Scientist: The target is a DUF5615 family PIN-like protein from Synechococcus sp. RC10A2: MLVDAQLPARLANHLRRQGMEVLHTSELPLGNRTTDEELKHLSLTQAYVIVTKDGDFVDNLLLHQNLYKLILVSVGNITNNELIELFASHEPEILDGLSRARFVELSRMGVIVHW

The starting minibinder is: AARRIIRRYRKRIKELIKALRKAYGEEEYRKKHGDQAEILFTLLENVAKTDNIYKFRAHVRILKRFSRLIAKTNPVAKEIYEELERLEREEAEA

A model of the two together, with the target as the first chain:
Amino acid sequence: MLVDAQLPARLANHLRRQGMEVLHTSELPLGNRTTDEELKHLSLTQAYVIVTKDGDFVDNLLLHQNLYKLILVSVGNITNNELIELFASHEPEILDGLSRARFVELSRMGVIVHW
Amino acid sequence: AARRIIRRYRKRIKELIKALRKAYGEEEYRKKHGDQAEILFTLLENVAKTDNIYKFRAHVRILKRFSRLIAKTNPVAKEIYEELERLEREEAEA
Repeated sequence: MLVDAQLPARLANHLRRQGMEVLHTSELPLGNRTTDEELKHLSLTQAYVIVTKDGDFVDNLLLHQNLYKLILVSVGNITNNELIELFASHEPEILDGLSRARFVELSRMGVIVHW
Repeated sequence: AARRIIRRYRKRIKELIKALRKAYGEEEYRKKHGDQAEILFTLLENVAKTDNIYKFRAHVRILKRFSRLIAKTNPVAKEIYEELERLEREEAEA
């Protein structure tokens, strides 16, 4: 998984502790200067699932299929603890969605599998 | 109330799809729009089969978003986007 800069590094650490191969954008060579184009390229070439709040990644996936898979986090303003708990409580459903789809959304109401 | 909203949207979308199939021919549309058509049909199916109001609204939001993105070059998507806009206006006024 590749966690976008807008999401906390603590989320990346949580997912890594669950046994996932995870990078936060801050861990990349350019750190916070990493462009969306670089993230999409890494996603597609290295099979990283992008985790983001940014709807522009949704547009790119649907229009161009230029990233591997996407988790859209649509929770609005949320504490880091609440976000981590939300991921933890839905982790099996998230992983199941990603096994059969490229676009999964995580909201306060649960997991939505789109495409 | 939630079932009425879902039923209303589904009814209008079904009627619109029927009209568009008559107007555009499904095979020619798929040939011209390939991946866009497949994605659009998947998003439509999600809206058609979801009974949970919160998931339904998420599916409608994504269908509307994609329809808007491709509306300039895809007349089927333009009609879908406009119908969803009308349904949202009607819901807000109810």

Colleague: All structures and binding effects here are computed, and would need experiments to confirm them.

Scientist: Take Y54M+I62F, with the starting design as the template. On the binder's third helix, Tyr54 rests on target Met109, and Ile62 on target Phe103 and His114. What does the pair do to the interaction?

Colleague: It is predicted to loosen it severely. No reliable binding pose emerges, so there are no new contacts to interpret, and neither edit can be singled out.

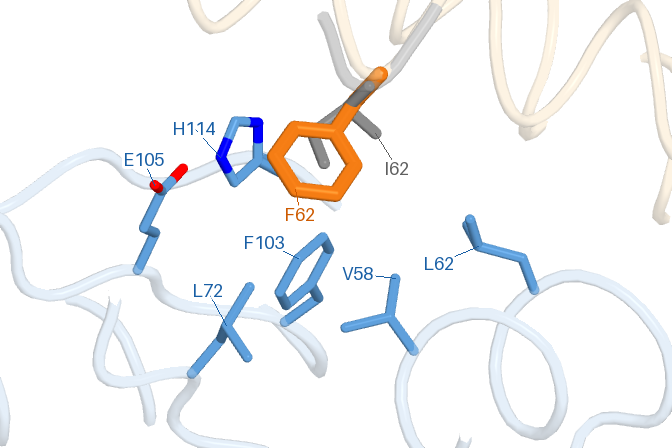
I62F near target Phe103 and His114, with the old side chain gray, the new one orange and target residues blue. Only one of the repeated predictions is pictured each time, with dashes for its possible hydrogen bonds; the text counts only contacts that most of the models share.

Scientist: In R61P+I70K, binder Arg61 starts with a salt bridge to target Glu105, while Ile70 grazes target Leu63. Is this an upgrade?

Colleague: No, it's a predicted downgrade. Lys70 packs against target Leu63, but Pro61 has no stable partner. Binder Lys55 also loses target Glu93 and Ile112, and binder His59 stops packing on target His114. Proline may distort the helix, though the lysine could contribute too.

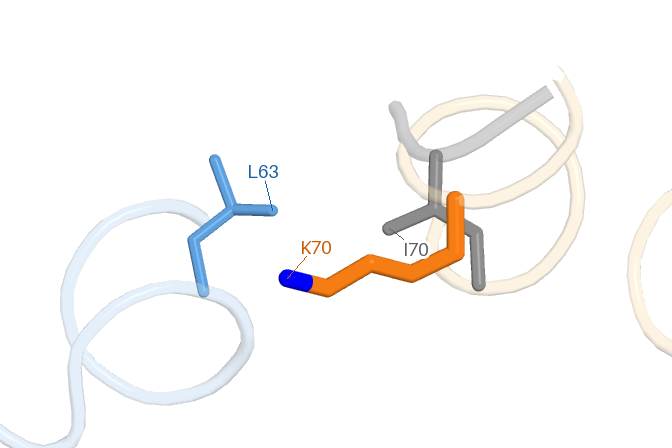
I70K beside target Leu63.

Scientist: K55P+R61Y replaces that arginine along with binder Lys55, which pairs with target Glu93 and leans on target Ile112. Does it sacrifice binding strength?

Colleague: No, predicted strength is preserved. Pro55 only brushes target Ile112, Tyr61 finds no lasting contact, and binder His59 no longer packs on target His114. Both salt bridges appear dispensable. Position 55 is near the start of its helix, where proline is often easier to accommodate.

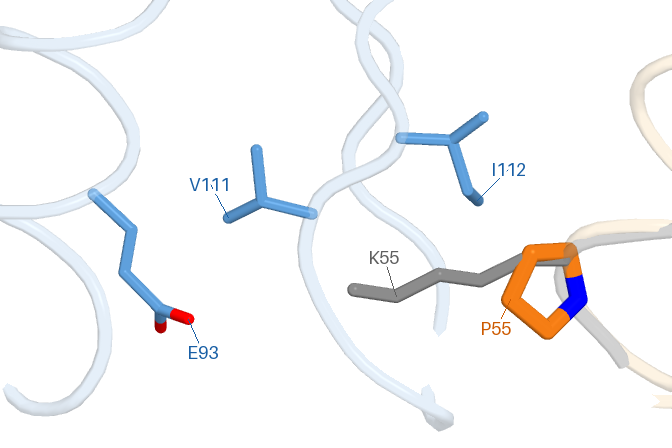
K55P with target Glu93, Val111 and Ile112.

Scientist: What about L43F+F66W? Leu43, on the binder's second helix, just reaches target His114, and Phe66 sits against target Leu62. Is this design worse at binding?

Colleague: No, the predictions are comparable. Phe43 contacts target Leu62, His114 and Trp115, and Trp66 covers target Leu62 and Leu63. The larger rings fit, but the added contact brings no clear gain, so we keep the template.

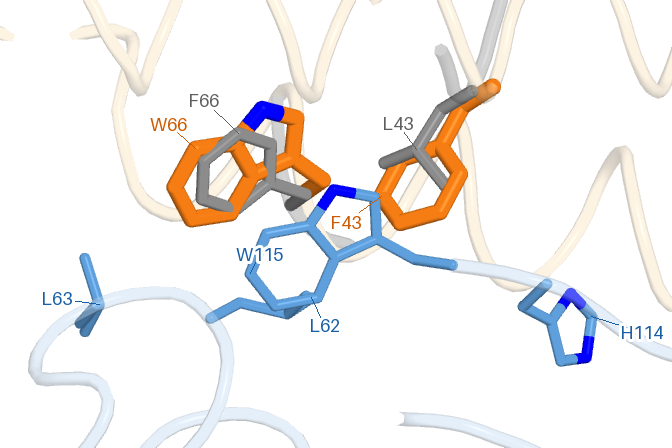
L43F+F66W among target Leu62, Leu63, His114 and Trp115.

Scientist: F66Y adds a hydroxyl to that binder ring on target Leu62. Does it improve binding, or is it a liability?

Colleague: Neither; it's predicted to be neutral. Tyr66 still lies against target Leu62, which suggests that the ring does the work.

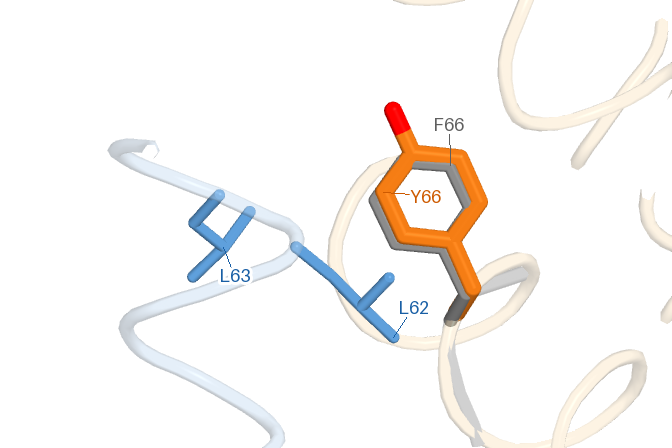
F66Y near target Leu62 and Leu63.

Scientist: Y54H+A58L changes binder Tyr54, on target Met109, and Ala58, on target Ile112. Is the result a tighter or a looser binder?

Colleague: Neither; modelled affinity about matches the template. His54 and Leu58 keep those partners. Binder Leu43 now packs on target His114 while binder His59 stops doing so, and the bridge from binder Lys55 to target Glu93 goes. The interface seems to absorb these side chains by adjusting.

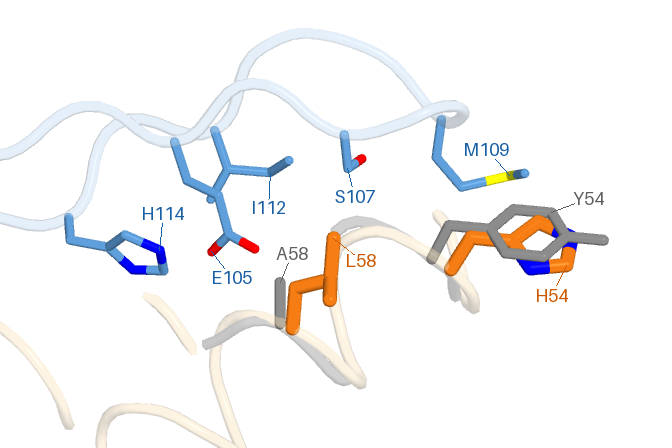
Y54H+A58L near target Met109 and Ile112.

Scientist: A1S is at the binder's N-terminus, where Ala1 has no regular contact with the target. What does it do to the interaction?

Colleague: It tightens the predicted interaction, and this design becomes the template. Ser1 makes no lasting contact either, so the interface doesn't explain the gain.

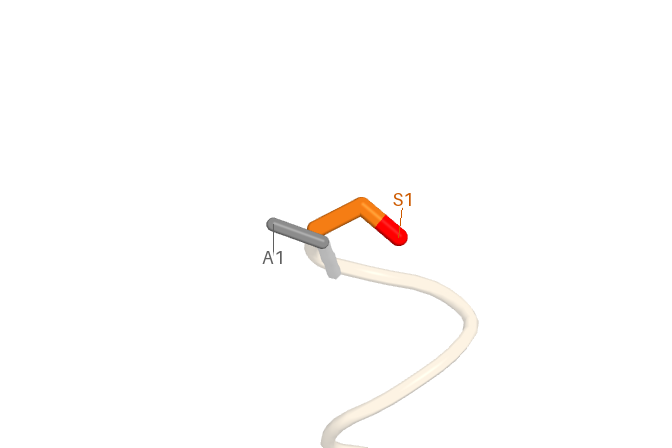
A1S, with no target residue close enough to be drawn.

Scientist: R61K+F66L alters binder Arg61, bridged to target Glu105, and Phe66, on target Leu62. Is it an upgrade on the template?

Colleague: No, it's computed to be a downgrade. Lys61 scarcely reaches target Glu105. Leu66 stays on target Leu62, which binder Ile62 now touches too. Since an earlier design tolerates losing the bridge, I suspect the loss of the aromatic ring at 66, but the pair doesn't isolate it.

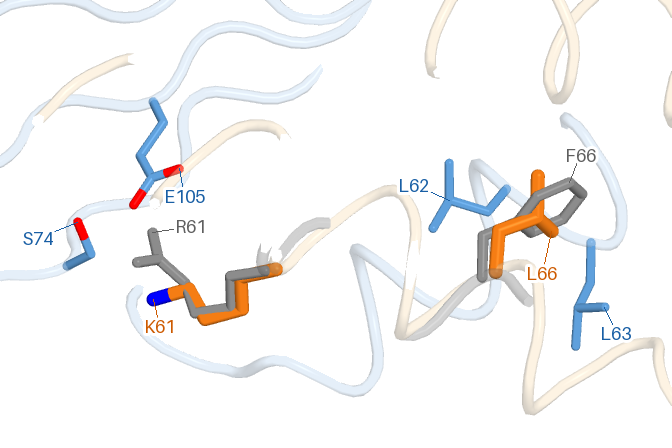
R61K+F66L with target Leu62, Leu63 and Glu105.

Scientist: R61M alone removes the binder charge that pairs with target Glu105. Is strength sacrificed?

Colleague: No, it's expected to hold. Met61 has no consistent target contact, making this direct evidence that the bridge is optional. The cost of separating those charges from water may offset their attraction.

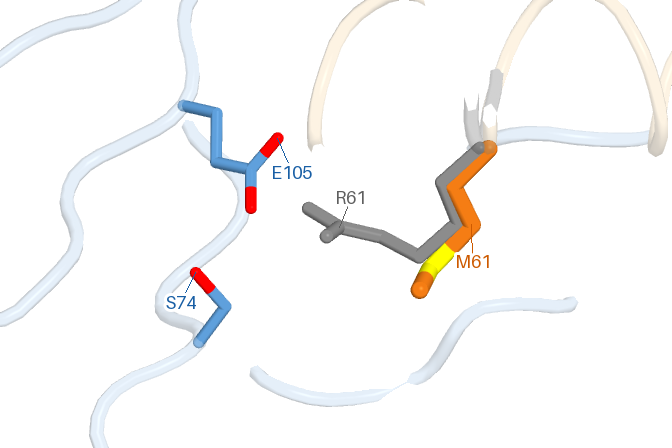
R61M near target Ser74 and Glu105.

Scientist: In I62V+L69F, binder Ile62 starts against target Phe103 and His114, and Leu69 against target Asp59 and Leu63. Is this design worse at binding?

Colleague: Yes, worse in the prediction. Val62 and Phe69 keep the same partners, and binder Phe66 adds target Leu63, so lost contacts don't explain it. Valine may fill its space less well, or the rigid phenylalanine may fit awkwardly.

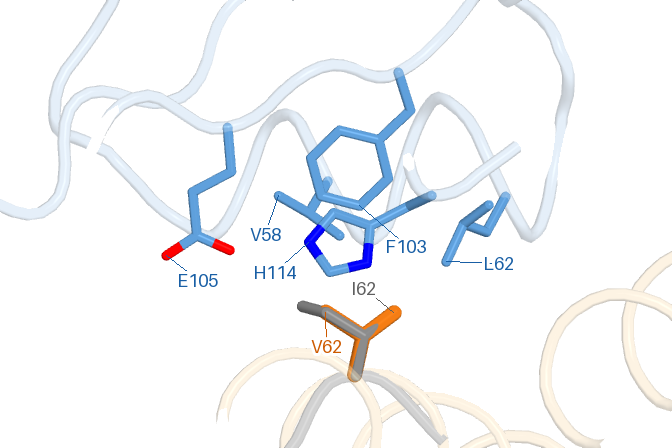
I62V near target Phe103 and His114.

Scientist: Consider Y54K+R65T. Binder Tyr54 lies on target Met109. Arg65 packs on target Gly55, hydrogen-bonds to its backbone and forms a salt bridge with target Asp59. Improvement or liability?

Colleague: It's a predicted liability. Lys54 still touches target Met109, but Thr65 only skims target Asp59. Binder Lys55 loses its bridge to target Glu93, and binder His59 its packing on target His114. Threonine is probably too short to engage that target helix, though Lys54 may share the cost.

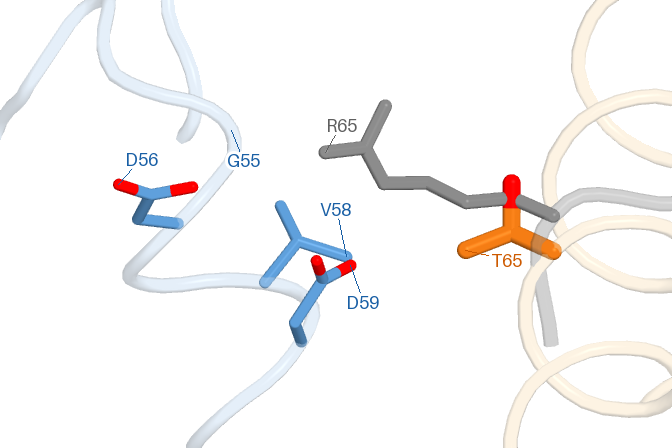
R65T near target Gly55 and Asp59.

Scientist: I62W puts the largest side chain where binder Ile62 meets target Phe103 and His114. Tighter or looser?

Colleague: Neither; computed affinity is about the same. Trp62 keeps both partners and reaches target Gly55, Val58 and Leu72. Binder Arg65 leaves target Gly55 and gains a salt bridge to target Asp56, so gains and losses may cancel. Bulk alone therefore seems unlikely to explain the result for Y54M+I62F.

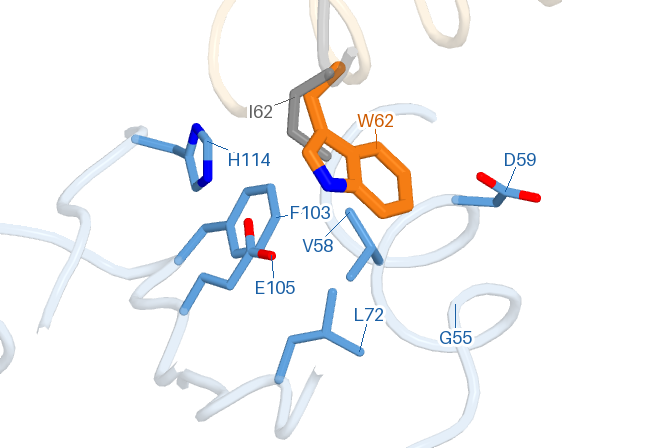
I62W among target Gly55, Val58, Leu72, Phe103 and His114.

Scientist: With D35E+Y54L, binder Asp35 begins in faint contact with target Gln65, and Tyr54 on target Met109. What happens to the interaction?

Colleague: Nothing notable; it holds in the model. Glu35 lightly touches target Gln65 and Trp115, and Leu54 packs on target Met109. That methionine apparently doesn't require an aromatic partner.

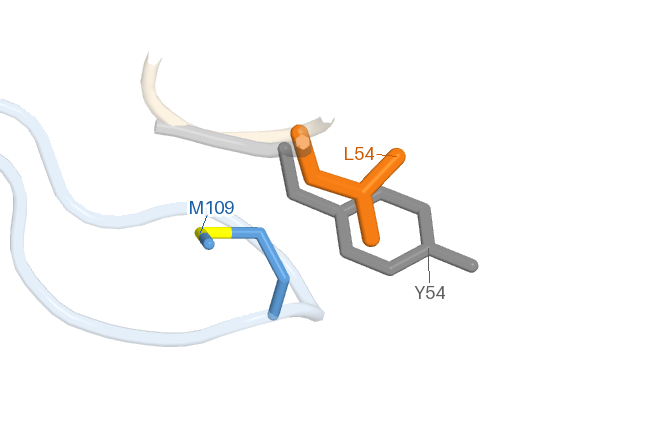
Y54L beside target Met109.

Scientist: I39E is on the binder's second helix, where Ile39 nestles against target Leu62 and Trp115. Is it an upgrade?

Colleague: No, it's a large predicted downgrade. Glu39 hydrogen-bonds to target Gln65 and still touches Trp115, but loses Leu62. Binder Lys55 also gives up its bridge to target Glu93, and binder Arg65 its packing on target Gly55. A carboxylate is costly to bury in a greasy patch, and the new hydrogen bond probably can't repay that.

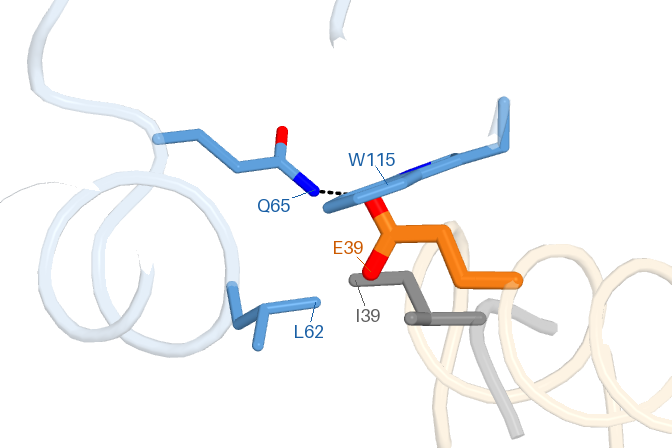
I39E with target Leu62, Gln65 and Trp115.

Scientist: R65H replaces the binder arginine that holds target Gly55 and Asp59. Does that sacrifice strength?

Colleague: No, modelled strength is preserved. His65 lets go of target Gly55 but hydrogen-bonds to Asp59. Set beside the threonine design, this suggests that a polar group reaching the aspartate can be enough.

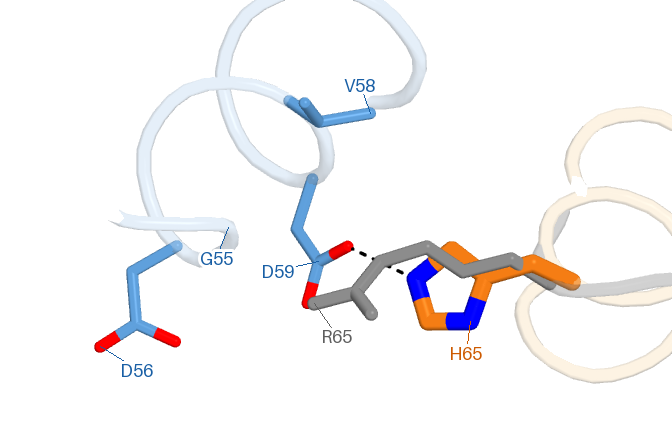
R65H near target Gly55 and Asp59.

Scientist: In Q36H+D51R, Gln36 is on the binder's second helix and Asp51 is in the loop after it. Neither has a stable target contact. Is this design worse at binding?

Colleague: No, it's predicted to be far better, and it becomes the template. His36 packs against target Leu63 and hydrogen-bonds to its backbone, and binder Phe66 now contacts that leucine too. Arg51 stays without a lasting partner. The histidine's new hold is the more visible explanation, but the charge reversal could act indirectly, so the credit belongs to the pair.

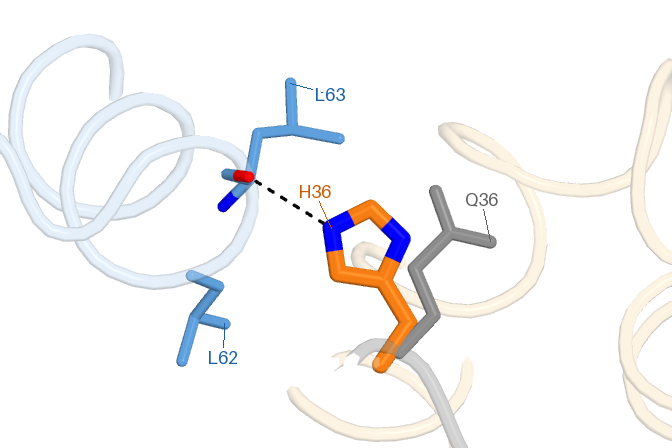
Q36H beside target Leu62 and Leu63.

Scientist: Take F66Y+L69M. Binder Phe66 now spans target Leu62 and Leu63, and Leu69 touches target Asp59 and Leu63. Does this improve binding, or is it a liability?

Colleague: The model makes it a liability. Met69 keeps its partners, but Tyr66 holds only target Leu62, and binder His36 loses its hydrogen bond to the backbone of target Leu63. F66Y is neutral on the earlier template, so either methionine is responsible or the hydroxyl suits this new arrangement less well.

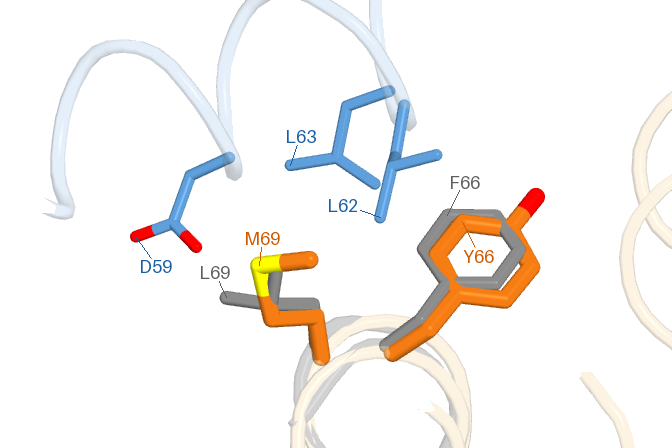
F66Y+L69M with target Asp59, Leu62 and Leu63.

Scientist: A58R lengthens binder Ala58, which sits against target Ile112. Tighter or looser?

Colleague: Neither; predicted affinity matches the template. Arg58 keeps target Ile112 and both packs against and forms a salt bridge with target Glu105, while binder Arg61 loses that bridge. One arginine seems simply to replace the other, and the template stays.

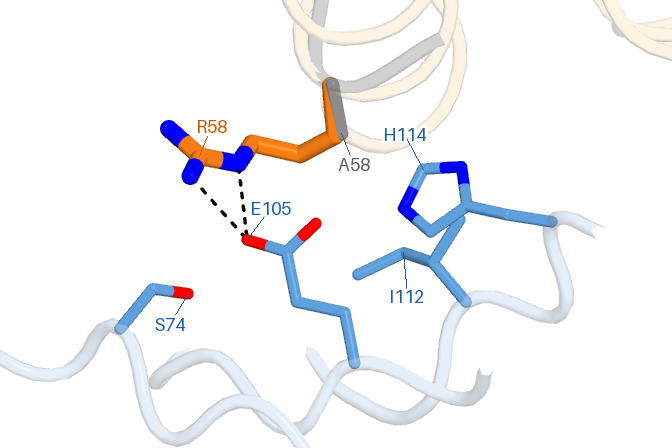
A58R near target Glu105 and Ile112.

Scientist: Which design is best overall?

Colleague: The one carrying A1S+Q36H+D51R, with a confidently modelled interface and far better predicted binding than the start: SARRIIRRYRKRIKELIKALRKAYGEEEYRKKHGDHAEILFTLLENVAKTRNIYKFRAHVRILKRFSRLIAKTNPVAKEIYEELERLEREEAEA

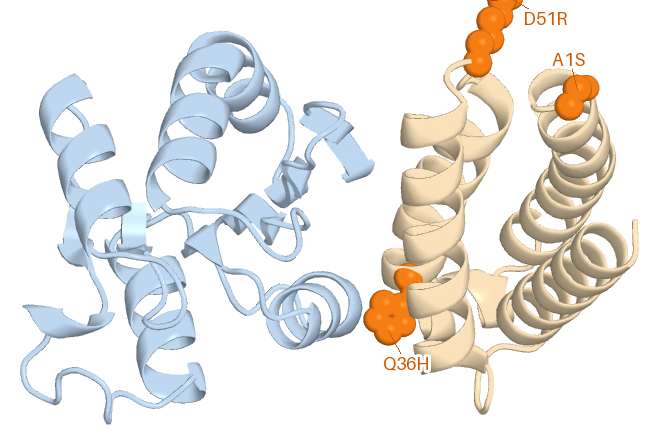
The whole final complex, with the target pale blue, the binder pale orange and the side chains changed from the start as orange spheres.

Scientist: So what does this target want from a binder?

Colleague: The predictions favor nonpolar cover over target Leu62, Leu63 and Trp115. That means a hydrophobic residue at binder position 39, where glutamate is very costly, and an aromatic at 66, with phenylalanine in the best design. They also favor His36, gripping the side chain and backbone of target Leu63, together with Arg51. Ser1 helps for reasons the contacts don't show.

Along the target's strands, binder Thr42 rests on target Trp115, Asn46 and His59 hydrogen-bond to target His114, and Ile62 packs on target Phe103 and His114. The first three are never varied, so their importance is uncertain. Position 62 takes isoleucine or tryptophan, and 65 suits arginine or histidine reaching target Asp59. Leucine is the safest choice at 69, since both replacements appear in pairs predicted to bind worse.

Binder positions 54 and 58 accept several side chains, and the salt bridges from 55 and 61 look optional. Beyond avoiding a charge at 39, be wary of proline in the middle of the third helix and of shortening 65 or 66, though those warnings rest on paired edits. Extra bulk or extra contact alone doesn't ensure better predicted binding.